# Mutating a minibinder against a DUF5675 domain-containing protein

The target is a DUF5675 domain-containing protein from Bacteroidales.

Target sequence: MQITINRIAKKATYTIGRLLIDGKYFCDTLEPADHGLKKRMSLVKIKKIKHDRGRSAIPTGTYRVLITKSPKFKAWLPLIFGVPGFEGIRIHAGNKPVNTRGCILVGRNRIKGHLVTSRAVLLSLIRVMTEALDREEIIMLNIQ

Starting binder sequence: MTLDEPYQALRAQQKQIAVLLLAKAKNAEEIGDKKLDRKIERKLERINAKYEVTMAAIMKALQ

Modelled complex:
Amino acid sequence: MQITINRIAKKATYTIGRLLIDGKYFCDTLEPADHGLKKRMSLVKIKKIKHDRGRSAIPTGTYRVLITKSPKFKAWLPLIFGVPGFEGIRIHAGNKPVNTRGCILVGRNRIKGHLVTSRAVLLSLIRVMTEALDREEIIMLNIQ
Amino acid sequence: MTLDEPYQALRAQQKQIAVLLLAKAKNAEEIGDKKLDRKIERKLERINAKYEVTMAAIMKALQ
């Protein structure tokens, strides 16, 4: 299963994206501001940019996605594996990324800088992901 | 030792989690058997403990 997030609006405090599953639009995303991080950058460079610019959307690149139990949310949520310079980056519900450390929110972007129907969209996404894992597929996420 | 074994274990754990999460959702939507729901949750917790061990091994090997 291939998930693609296309970051389509990069604002000073947030990033709006389109999430596609196997090339087909599924939902919108909301992330922190995009400070141009790339997965191929050195850890030193990533940490310096985060220190100088503050909270950032995670680096562009390709990641494996796992379903794991979040101790913070006490729930089974998508985890983005191996994000350099970040820990515990998940896909979850919410309307603003103000206090996230790079997590990706899902929903419908019907209001500038906000998501609606975030919980329902997340549950639908998790269902599709668990069905793929049951078929023994690996879930990959490309952020571009 | 290679990283093939821990990554194979991770893939197997992800399948096991998916099977149980789908069964839990089906029970909640169609049956509502609270005893079955709790049994599934206990199985998920055991797999989560194995996942933590597998992840620790992967992280140590990548140091």

Every structure and every effect on binding described here comes from computational prediction, and none has been measured.

## Trial 1: Leu21 to Glu, Asn48 to Met

Mutating the binder's Leu21 to Glu and Asn48 to Met sharply decreases predicted affinity. Leu21, on helix 1, originally lies against target Trp76 and Thr130, while Asn48, on helix 2, meets target Lys69 and Trp76. The variant cannot be placed reliably. Burying a charge beside Trp76 is a plausible cost, though either mutation could be responsible. The starting design remains the parent sequence, the best so far and the basis for the next trial.

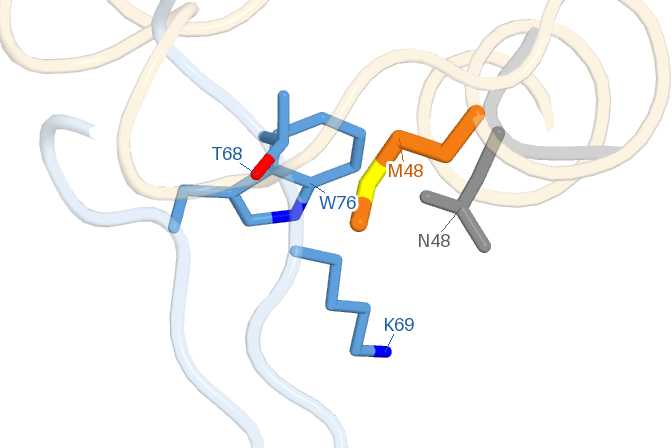
Asn48 to Met, overlaid on the parent's pose, with the old side chain in gray, the new one in orange, and target Thr68, Lys69 and Trp76 in blue. In every panel, a dashed line is a polar contact in that particular model; the text counts only contacts that most of the models share.

## Trial 2: Ile17 to Met, Asn48 to Trp

Ile17 to Met with Asn48 to Trp is predicted to be strongly deleterious. Met17 gives up the isoleucine's contact with target Trp76, while Trp48 lies against target Thr68 and Trp76. Binder Leu10 leaves target Leu66, and binder Gln14 loses its hydrogen bond to the backbone of target Ile67. These wider losses suggest that the binder shifts, perhaps to accommodate the tryptophan. Neither mutation is kept.

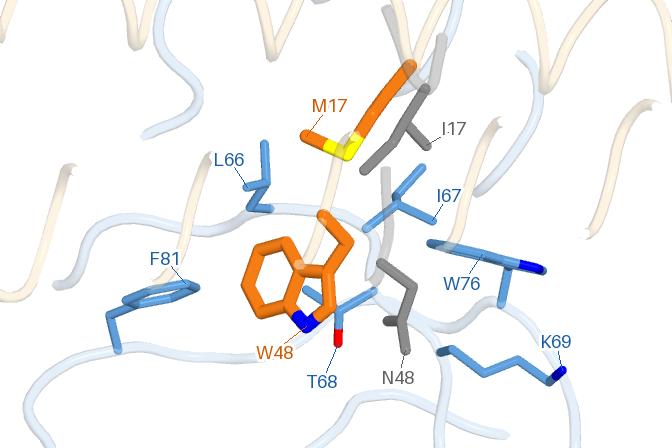
Asn48 to Trp and Ile17 to Met, with target residues including Ile67, Thr68, Lys69 and Trp76.

## Trial 3: Lys15 to His

Predicted affinity increases when Lys15, on helix 1, becomes His. Both side chains touch target Asp134 and Glu136 and hydrogen-bond to the Asp134 backbone. The salt bridge to Glu136 disappears, as does the packing of binder Gln14 against target Ile67, so the contacts do not explain the gain. His15 enters the parent sequence.

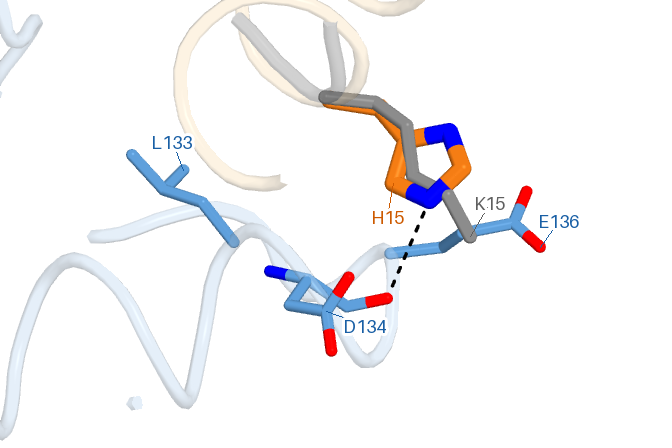
Lys15 to His beside target Leu133, Asp134 and Glu136.

## Trial 4: Ala18 to Leu, Ile58 to Val

Changing Ala18 to Leu and Ile58 to Val causes a large decrease in predicted affinity. In the parent, Ala18 nestles against Thr130, Leu133 and Asp134 on a target helix, whereas Ile58 only grazes target Phe81. No dependable binding arrangement emerges for the variant. Leucine probably overfills a space suited to a methyl group, although the pair does not isolate that effect. The parent sequence stands.

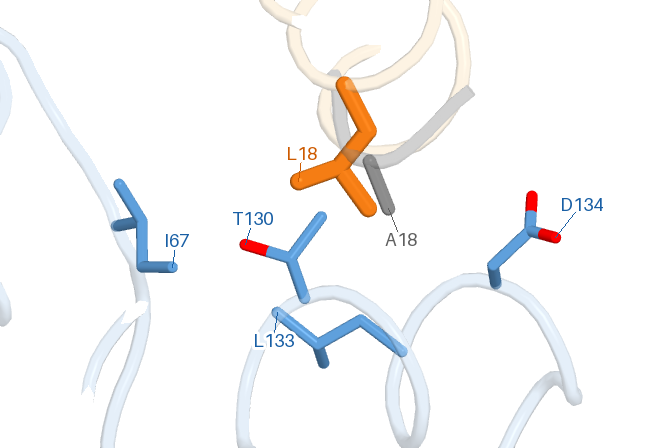
Ala18 to Leu among target Ile67, Thr130, Leu133 and Asp134.

## Trial 5: Leu21 to Met

On its own, Leu21 to Met is predicted to be neutral. Methionine stays against target Trp76 and exchanges target Thr130 for Ile67. The position appears to accept another hydrophobic side chain of similar size, and Leu21 is retained.

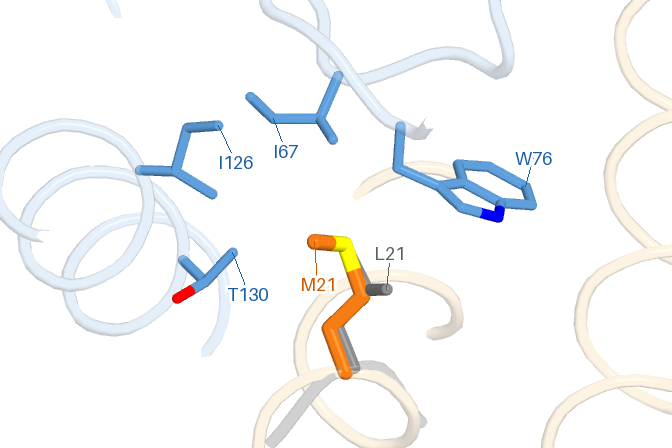
Leu21 to Met with target Ile67, Trp76, Ile126 and Thr130.

## Trial 6: Val19 to Gly, Glu45 to Gln

Predicted affinity hardly changes with Val19 to Gly and Glu45 to Gln. Position 19 only brushes target Asp134 with either residue. On helix 2, Gln45 loses the glutamate's salt bridge to target Lys69, which suggests that this charge pair contributes little. The parent sequence is unchanged.

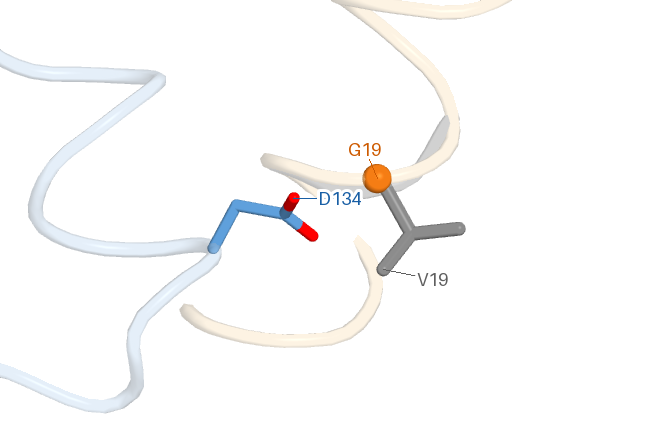
Val19 to Gly near target Asp134.

## Trial 7: Arg11 to Asn, Ala25 to Phe

Together, Arg11 to Asn and Ala25 to Phe are predicted to be beneficial. Arg11 hydrogen-bonds to the backbone of target Glu136 and touches target Ile138; the shorter Asn11 bonds to target Arg64 instead. Farther along helix 1, Ala25 scarcely reaches target Arg127, but Phe25 rests on both Arg127 and Thr130, while binder Leu22 loses contact with target Arg127 and Glu131.

Covering more surface with an aromatic ring could help, as could removing a positive charge near Arg64. Their shares cannot be separated, and both mutations join the parent sequence.

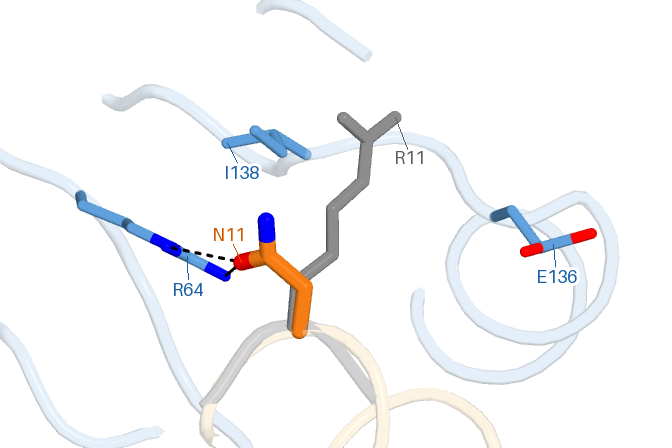
Arg11 to Asn with target Arg64, Glu136 and Ile138.

## Trial 8: Ala18 to Lys, Leu21 to Pro

With Ala18 to Lys and Leu21 to Pro, predicted affinity decreases steeply. The parent's residues meet the target helix and target Trp76, respectively, but the variant's position is too uncertain to assign contacts. Lysine brings bulk and charge to a close fit, and proline removes a backbone hydrogen bond within helix 1. Either could disrupt the interface, and both are discarded.

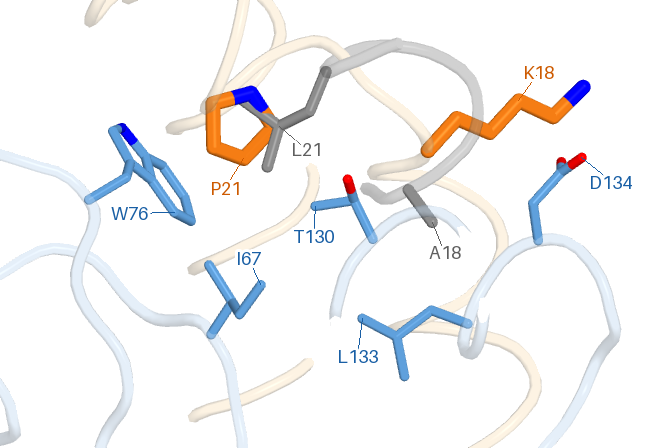
Ala18 to Lys and Leu21 to Pro, with target Ile67, Trp76, Thr130, Leu133 and Asp134.

## Trial 9: Glu45 to Leu, Met59 to Ile

The helix 2 mutations Glu45 to Leu and Met59 to Ile are predicted to be neutral as a pair. Leu45 replaces the salt bridge to target Lys69 with packing, and binder Asn48 also gains contact with that lysine. Ile59 loses the methionine's contact with target Phe81. These changes may be individually small or may cancel. Neither is carried forward.

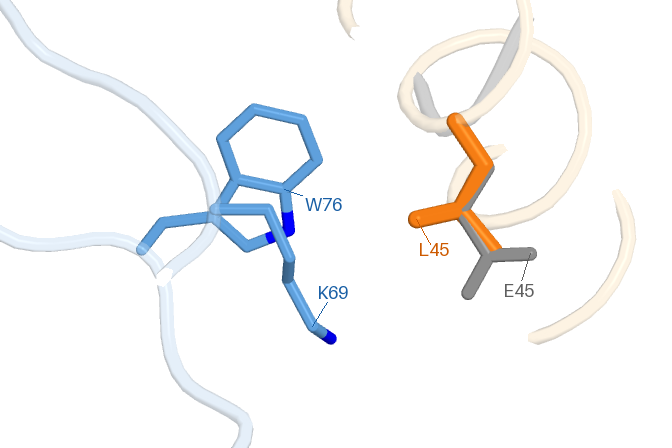
Glu45 to Leu beside target Lys69 and Trp76.

## Trial 10: Leu10 to Pro, Leu21 to Ile

A large decrease in predicted affinity follows Leu10 to Pro and Leu21 to Ile. In the parent, Leu10 covers target Arg64 and Leu66, and Leu21 touches target Trp76. The variant has no trustworthy placement. Proline's tendency to break helices makes it the likelier cause, though this pair alone cannot show that. Both leucines stay.

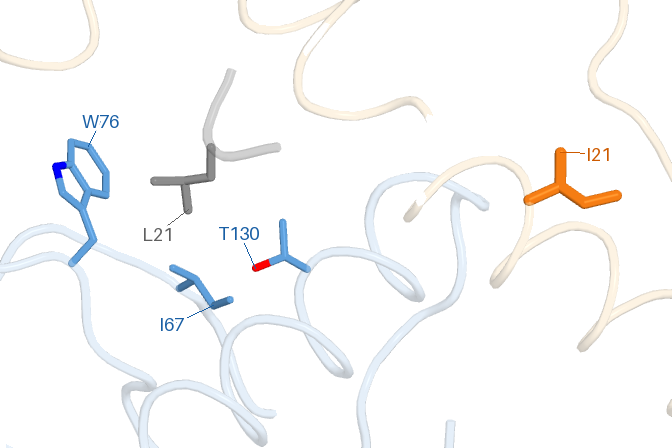
Leu21 to Ile, superimposed on the parent's pose, with target Ile67, Trp76 and Thr130.

## Trial 11: Leu21 to Ile, Glu41 to Ile

Pairing Leu21 to Ile with Glu41 to Ile leaves predicted affinity about the same. Ile21 contacts target Trp76 and Thr130, while Ile41, on helix 2, loses the glutamate's salt bridge to target Lys69 and hydrogen bond to Trp76. Several helix 1 contacts also rearrange. Isoleucine's tolerance at position 21 here points to Pro10 as the main problem in trial 10. The parent sequence is retained.

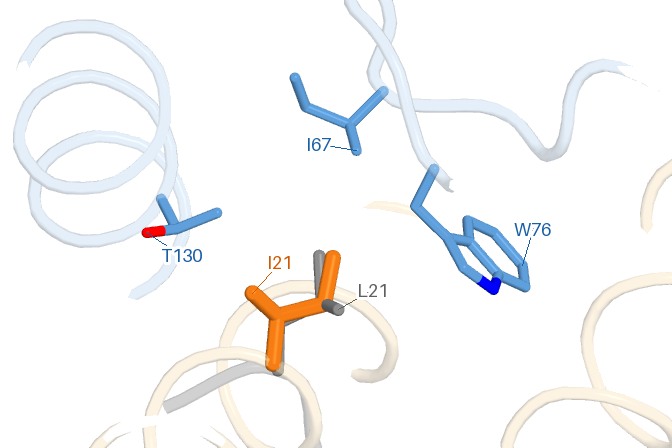
Leu21 to Ile with target Ile67, Trp76 and Thr130.

## Trial 12: Pro6 to Leu, His15 to Lys

Mutating Pro6 to Leu and His15 back to Lys increases predicted affinity. Position 6 makes no lasting target contact with either residue. Lys15 keeps the histidine's backbone hydrogen bond and packing, and adds a salt bridge to target Asp134.

Since histidine is favored in trial 3, lysine is not simply the better residue. Its value may depend on the mutations adopted in between, or Leu6 may help indirectly by changing the start of helix 1. Both pass into the parent sequence.

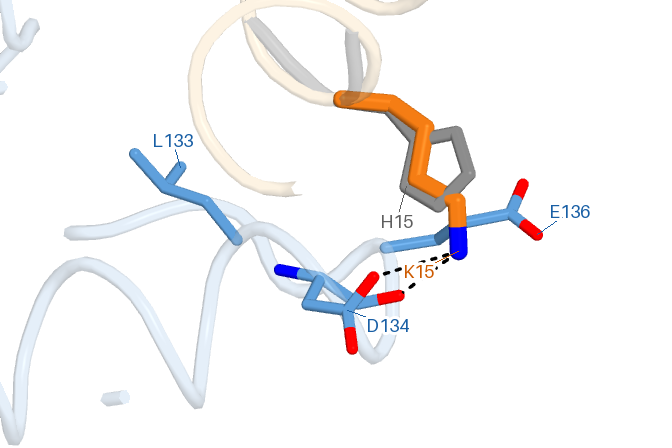
His15 to Lys beside target Leu133, Asp134 and Glu136.

## Trial 13: Tyr7 to Val, Ala18 to Thr

The combination of Tyr7 to Val and Ala18 to Thr is predicted to be highly deleterious. Tyr7 only skims target Arg64 and Phe81, and Val7 skims Arg64 alone. Thr18 keeps the alanine's neighbors, but binder Lys15 loses its hydrogen bond and packing with target Asp134 while gaining a salt bridge to Glu136. Binder Gln14 moves from target Leu66 to Leu133. Even a small branched residue at position 18 may displace helix 1, though Val7 could contribute. Neither is adopted.

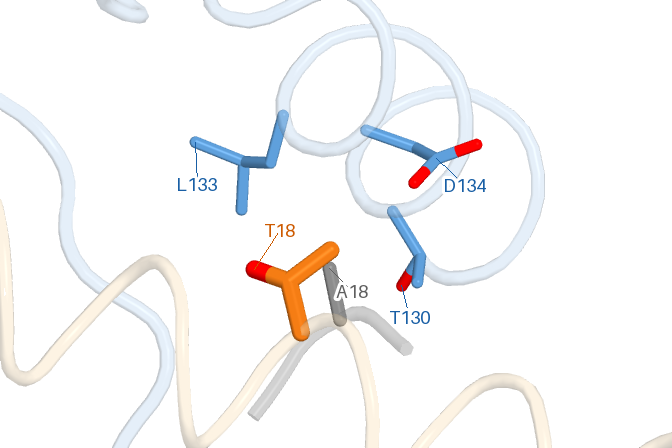
Ala18 to Thr against target Thr130, Leu133 and Asp134.

## Trial 14: Leu44 to Met, Ile58 to Trp

Predicted affinity decreases with Leu44 to Met and Ile58 to Trp, both on helix 2. Met44 still touches target Trp76, and Trp58 makes fuller contact with target Phe81 than isoleucine does. However, binder Leu21 comes away from Trp76. Added contact at the edge may not repay looser packing at the center, and the parent sequence stays as it is.

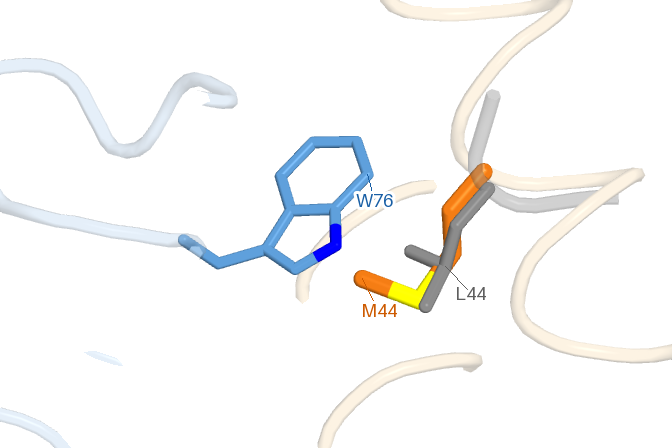
Leu44 to Met next to target Trp76.

## Trial 15: Leu10 to Tyr, Leu44 to Tyr

Changing both Leu10 and Leu44 to Tyr greatly decreases predicted affinity. Tyr10 keeps target Arg64 and Leu66 as partners. Tyr44 keeps target Trp76 and adds packing and a backbone hydrogen bond with target Lys69. Meanwhile, binder Asn48 loses its own bond to that backbone, and binder Gln14 and Lys15 lose packing against target Leu66 and Glu136, respectively. The larger rings seem to fit at their neighbors' expense, and both are dropped.

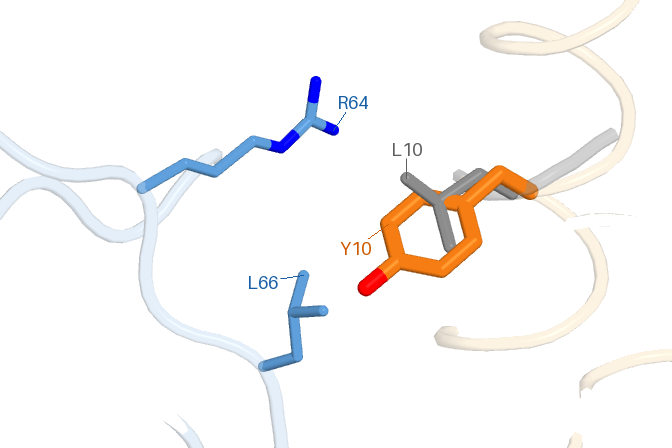
Leu10 to Tyr with target Arg64 and Leu66.

## Trial 16: Leu10 to Tyr, Gln14 to Lys

Leu10 to Tyr combined with Gln14 to Lys is predicted to be severely deleterious. Tyr10 holds target Leu66 but not Arg64. Lys14 touches target Leu133, giving up the glutamine's contact with Leu66 and hydrogen bond to the target Ile67 backbone. Binder Asn11 also loses its bond to Arg64. A neutral amide may suit that backbone better than a charged amine, but Tyr10 is also present in trial 15, so Lys14 cannot take sole blame. The parent sequence is kept.

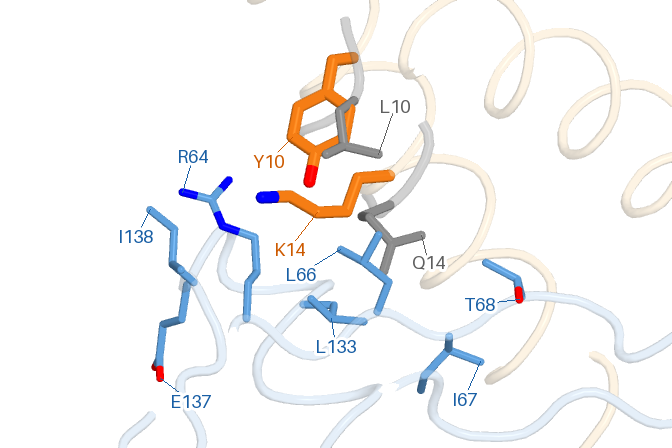
Gln14 to Lys and Leu10 to Tyr, with target residues including Arg64, Leu66, Ile67 and Leu133.

## Trial 17: Leu10 to Gln, Glu29 to Trp

When Leu10 becomes Gln and Glu29 becomes Trp, predicted affinity decreases. Gln10 still touches target Leu66 and trades packing against target Arg64 for a hydrogen bond. At the far end of helix 1, Trp29 forfeits the salt bridge to target Arg127 and finds no stable partner, while binder Phe25 shifts from Arg127 to target Ile126. The cost could arise at either end, and neither mutation is kept.

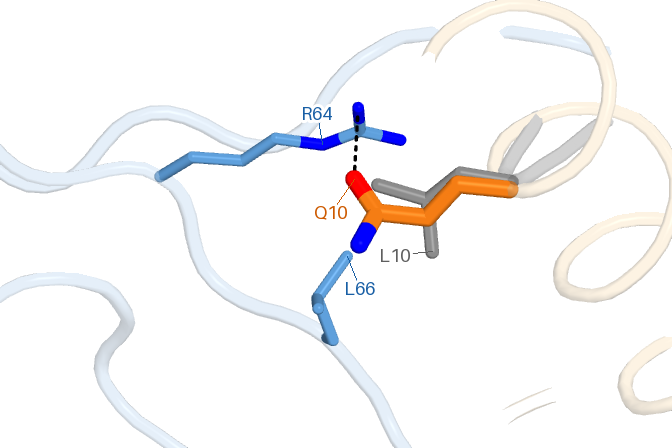
Leu10 to Gln with target Arg64 and Leu66.

## Trial 18: Tyr7 to Glu, Ala23 to Glu

The predicted effect of Tyr7 to Glu and Ala23 to Glu is neutral. Glu7 loses the tyrosine's glancing contacts with target Arg64 and Phe81, and position 23 has no regular partner before or after. Binder Lys15 gains a salt bridge to target Glu136 without evident benefit. This tolerance at position 7 supports Thr18 as the likelier cause in trial 13. The parent sequence does not change.

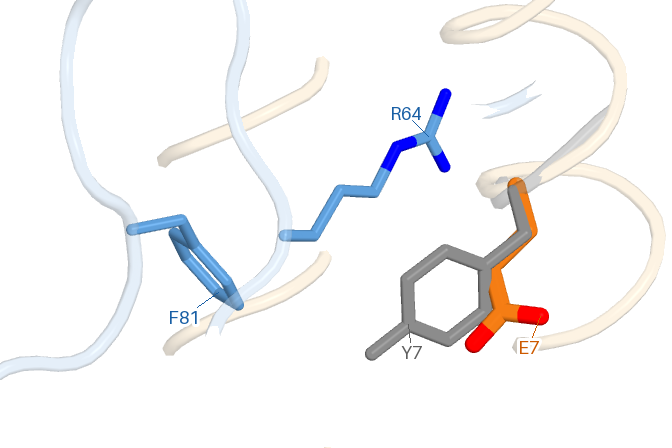
Tyr7 to Glu near target Arg64 and Phe81.

## Trial 19: Glu45 to Ala

Trimming Glu45 to Ala leaves predicted affinity essentially unchanged. The salt bridge to target Lys69 goes, along with hydrogen bonds from binder Glu41 to target Trp76 and from binder Asn48 to the Lys69 backbone. Binder Tyr51 also leaves target Leu66. In agreement with trials 6 and 9, the charge at position 45 appears dispensable. The mutation is not adopted.

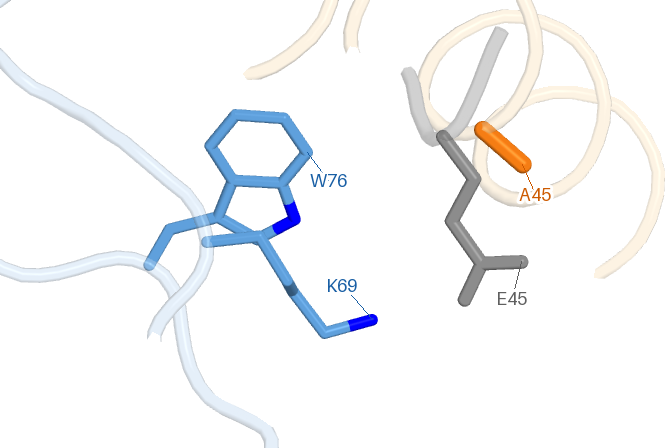
Glu45 to Ala beside target Lys69 and Trp76.

## The best design

The best sequence overall comes from trial 12: MTLDELYQALNAQQKQIAVLLLAKFKNAEEIGDKKLDRKIERKLERINAKYEVTMAAIMKALQ

It differs from the start by Pro6 to Leu, Arg11 to Asn and Ala25 to Phe, with position 15 back at lysine. Its predicted affinity is far higher than the starting design's, and its interface is modeled with confidence.

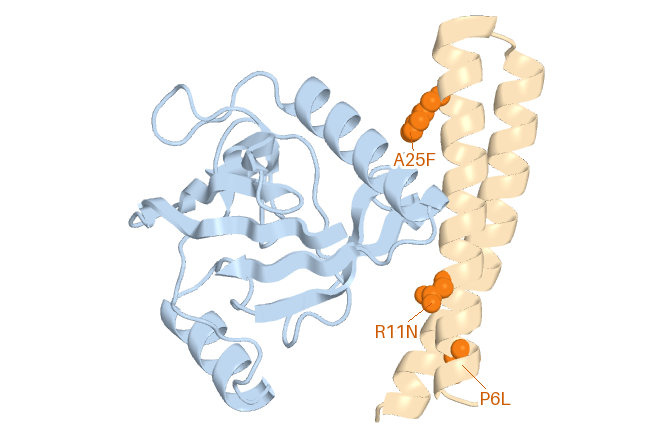
The whole final complex, with the target in pale blue, the binder in pale orange and the side chains that differ from the start as orange spheres.

## What this target wants from a binder

The predictions favor a closely seated helix 1, although most of the evidence comes from paired mutations. Binder position 18 appears to need a very small side chain against target Thr130, Leu133 and Asp134. Leucine is favored at position 10, over target Arg64 and Leu66, and glutamine at 14, where it bonds to the target Ile67 backbone. Either Lys or His at 15 can bond to the Asp134 backbone. Binder Asn11 and Phe25 are favored together, offering an amide to Arg64 and an aromatic ring to target Arg127 and Thr130.

Around target Trp76, the predictions favor medium-sized hydrophobic residues: binder Ile17, Leu44, and Leu, Met or Ile at 21, with the compact, polar Asn48 alongside. The salt bridges from binder Glu41 and Glu45 to target Lys69 each seem optional, while the value of the one from binder Glu29 to Arg127 is unresolved.

The changes to avoid, on these predictions, are larger residues at 18, proline within the contacting stretch of helix 1, charges at 14 or 21, and bulkier replacements at 10, 44 or 48. A new contact seems to be worth little if making it displaces the neighboring ones.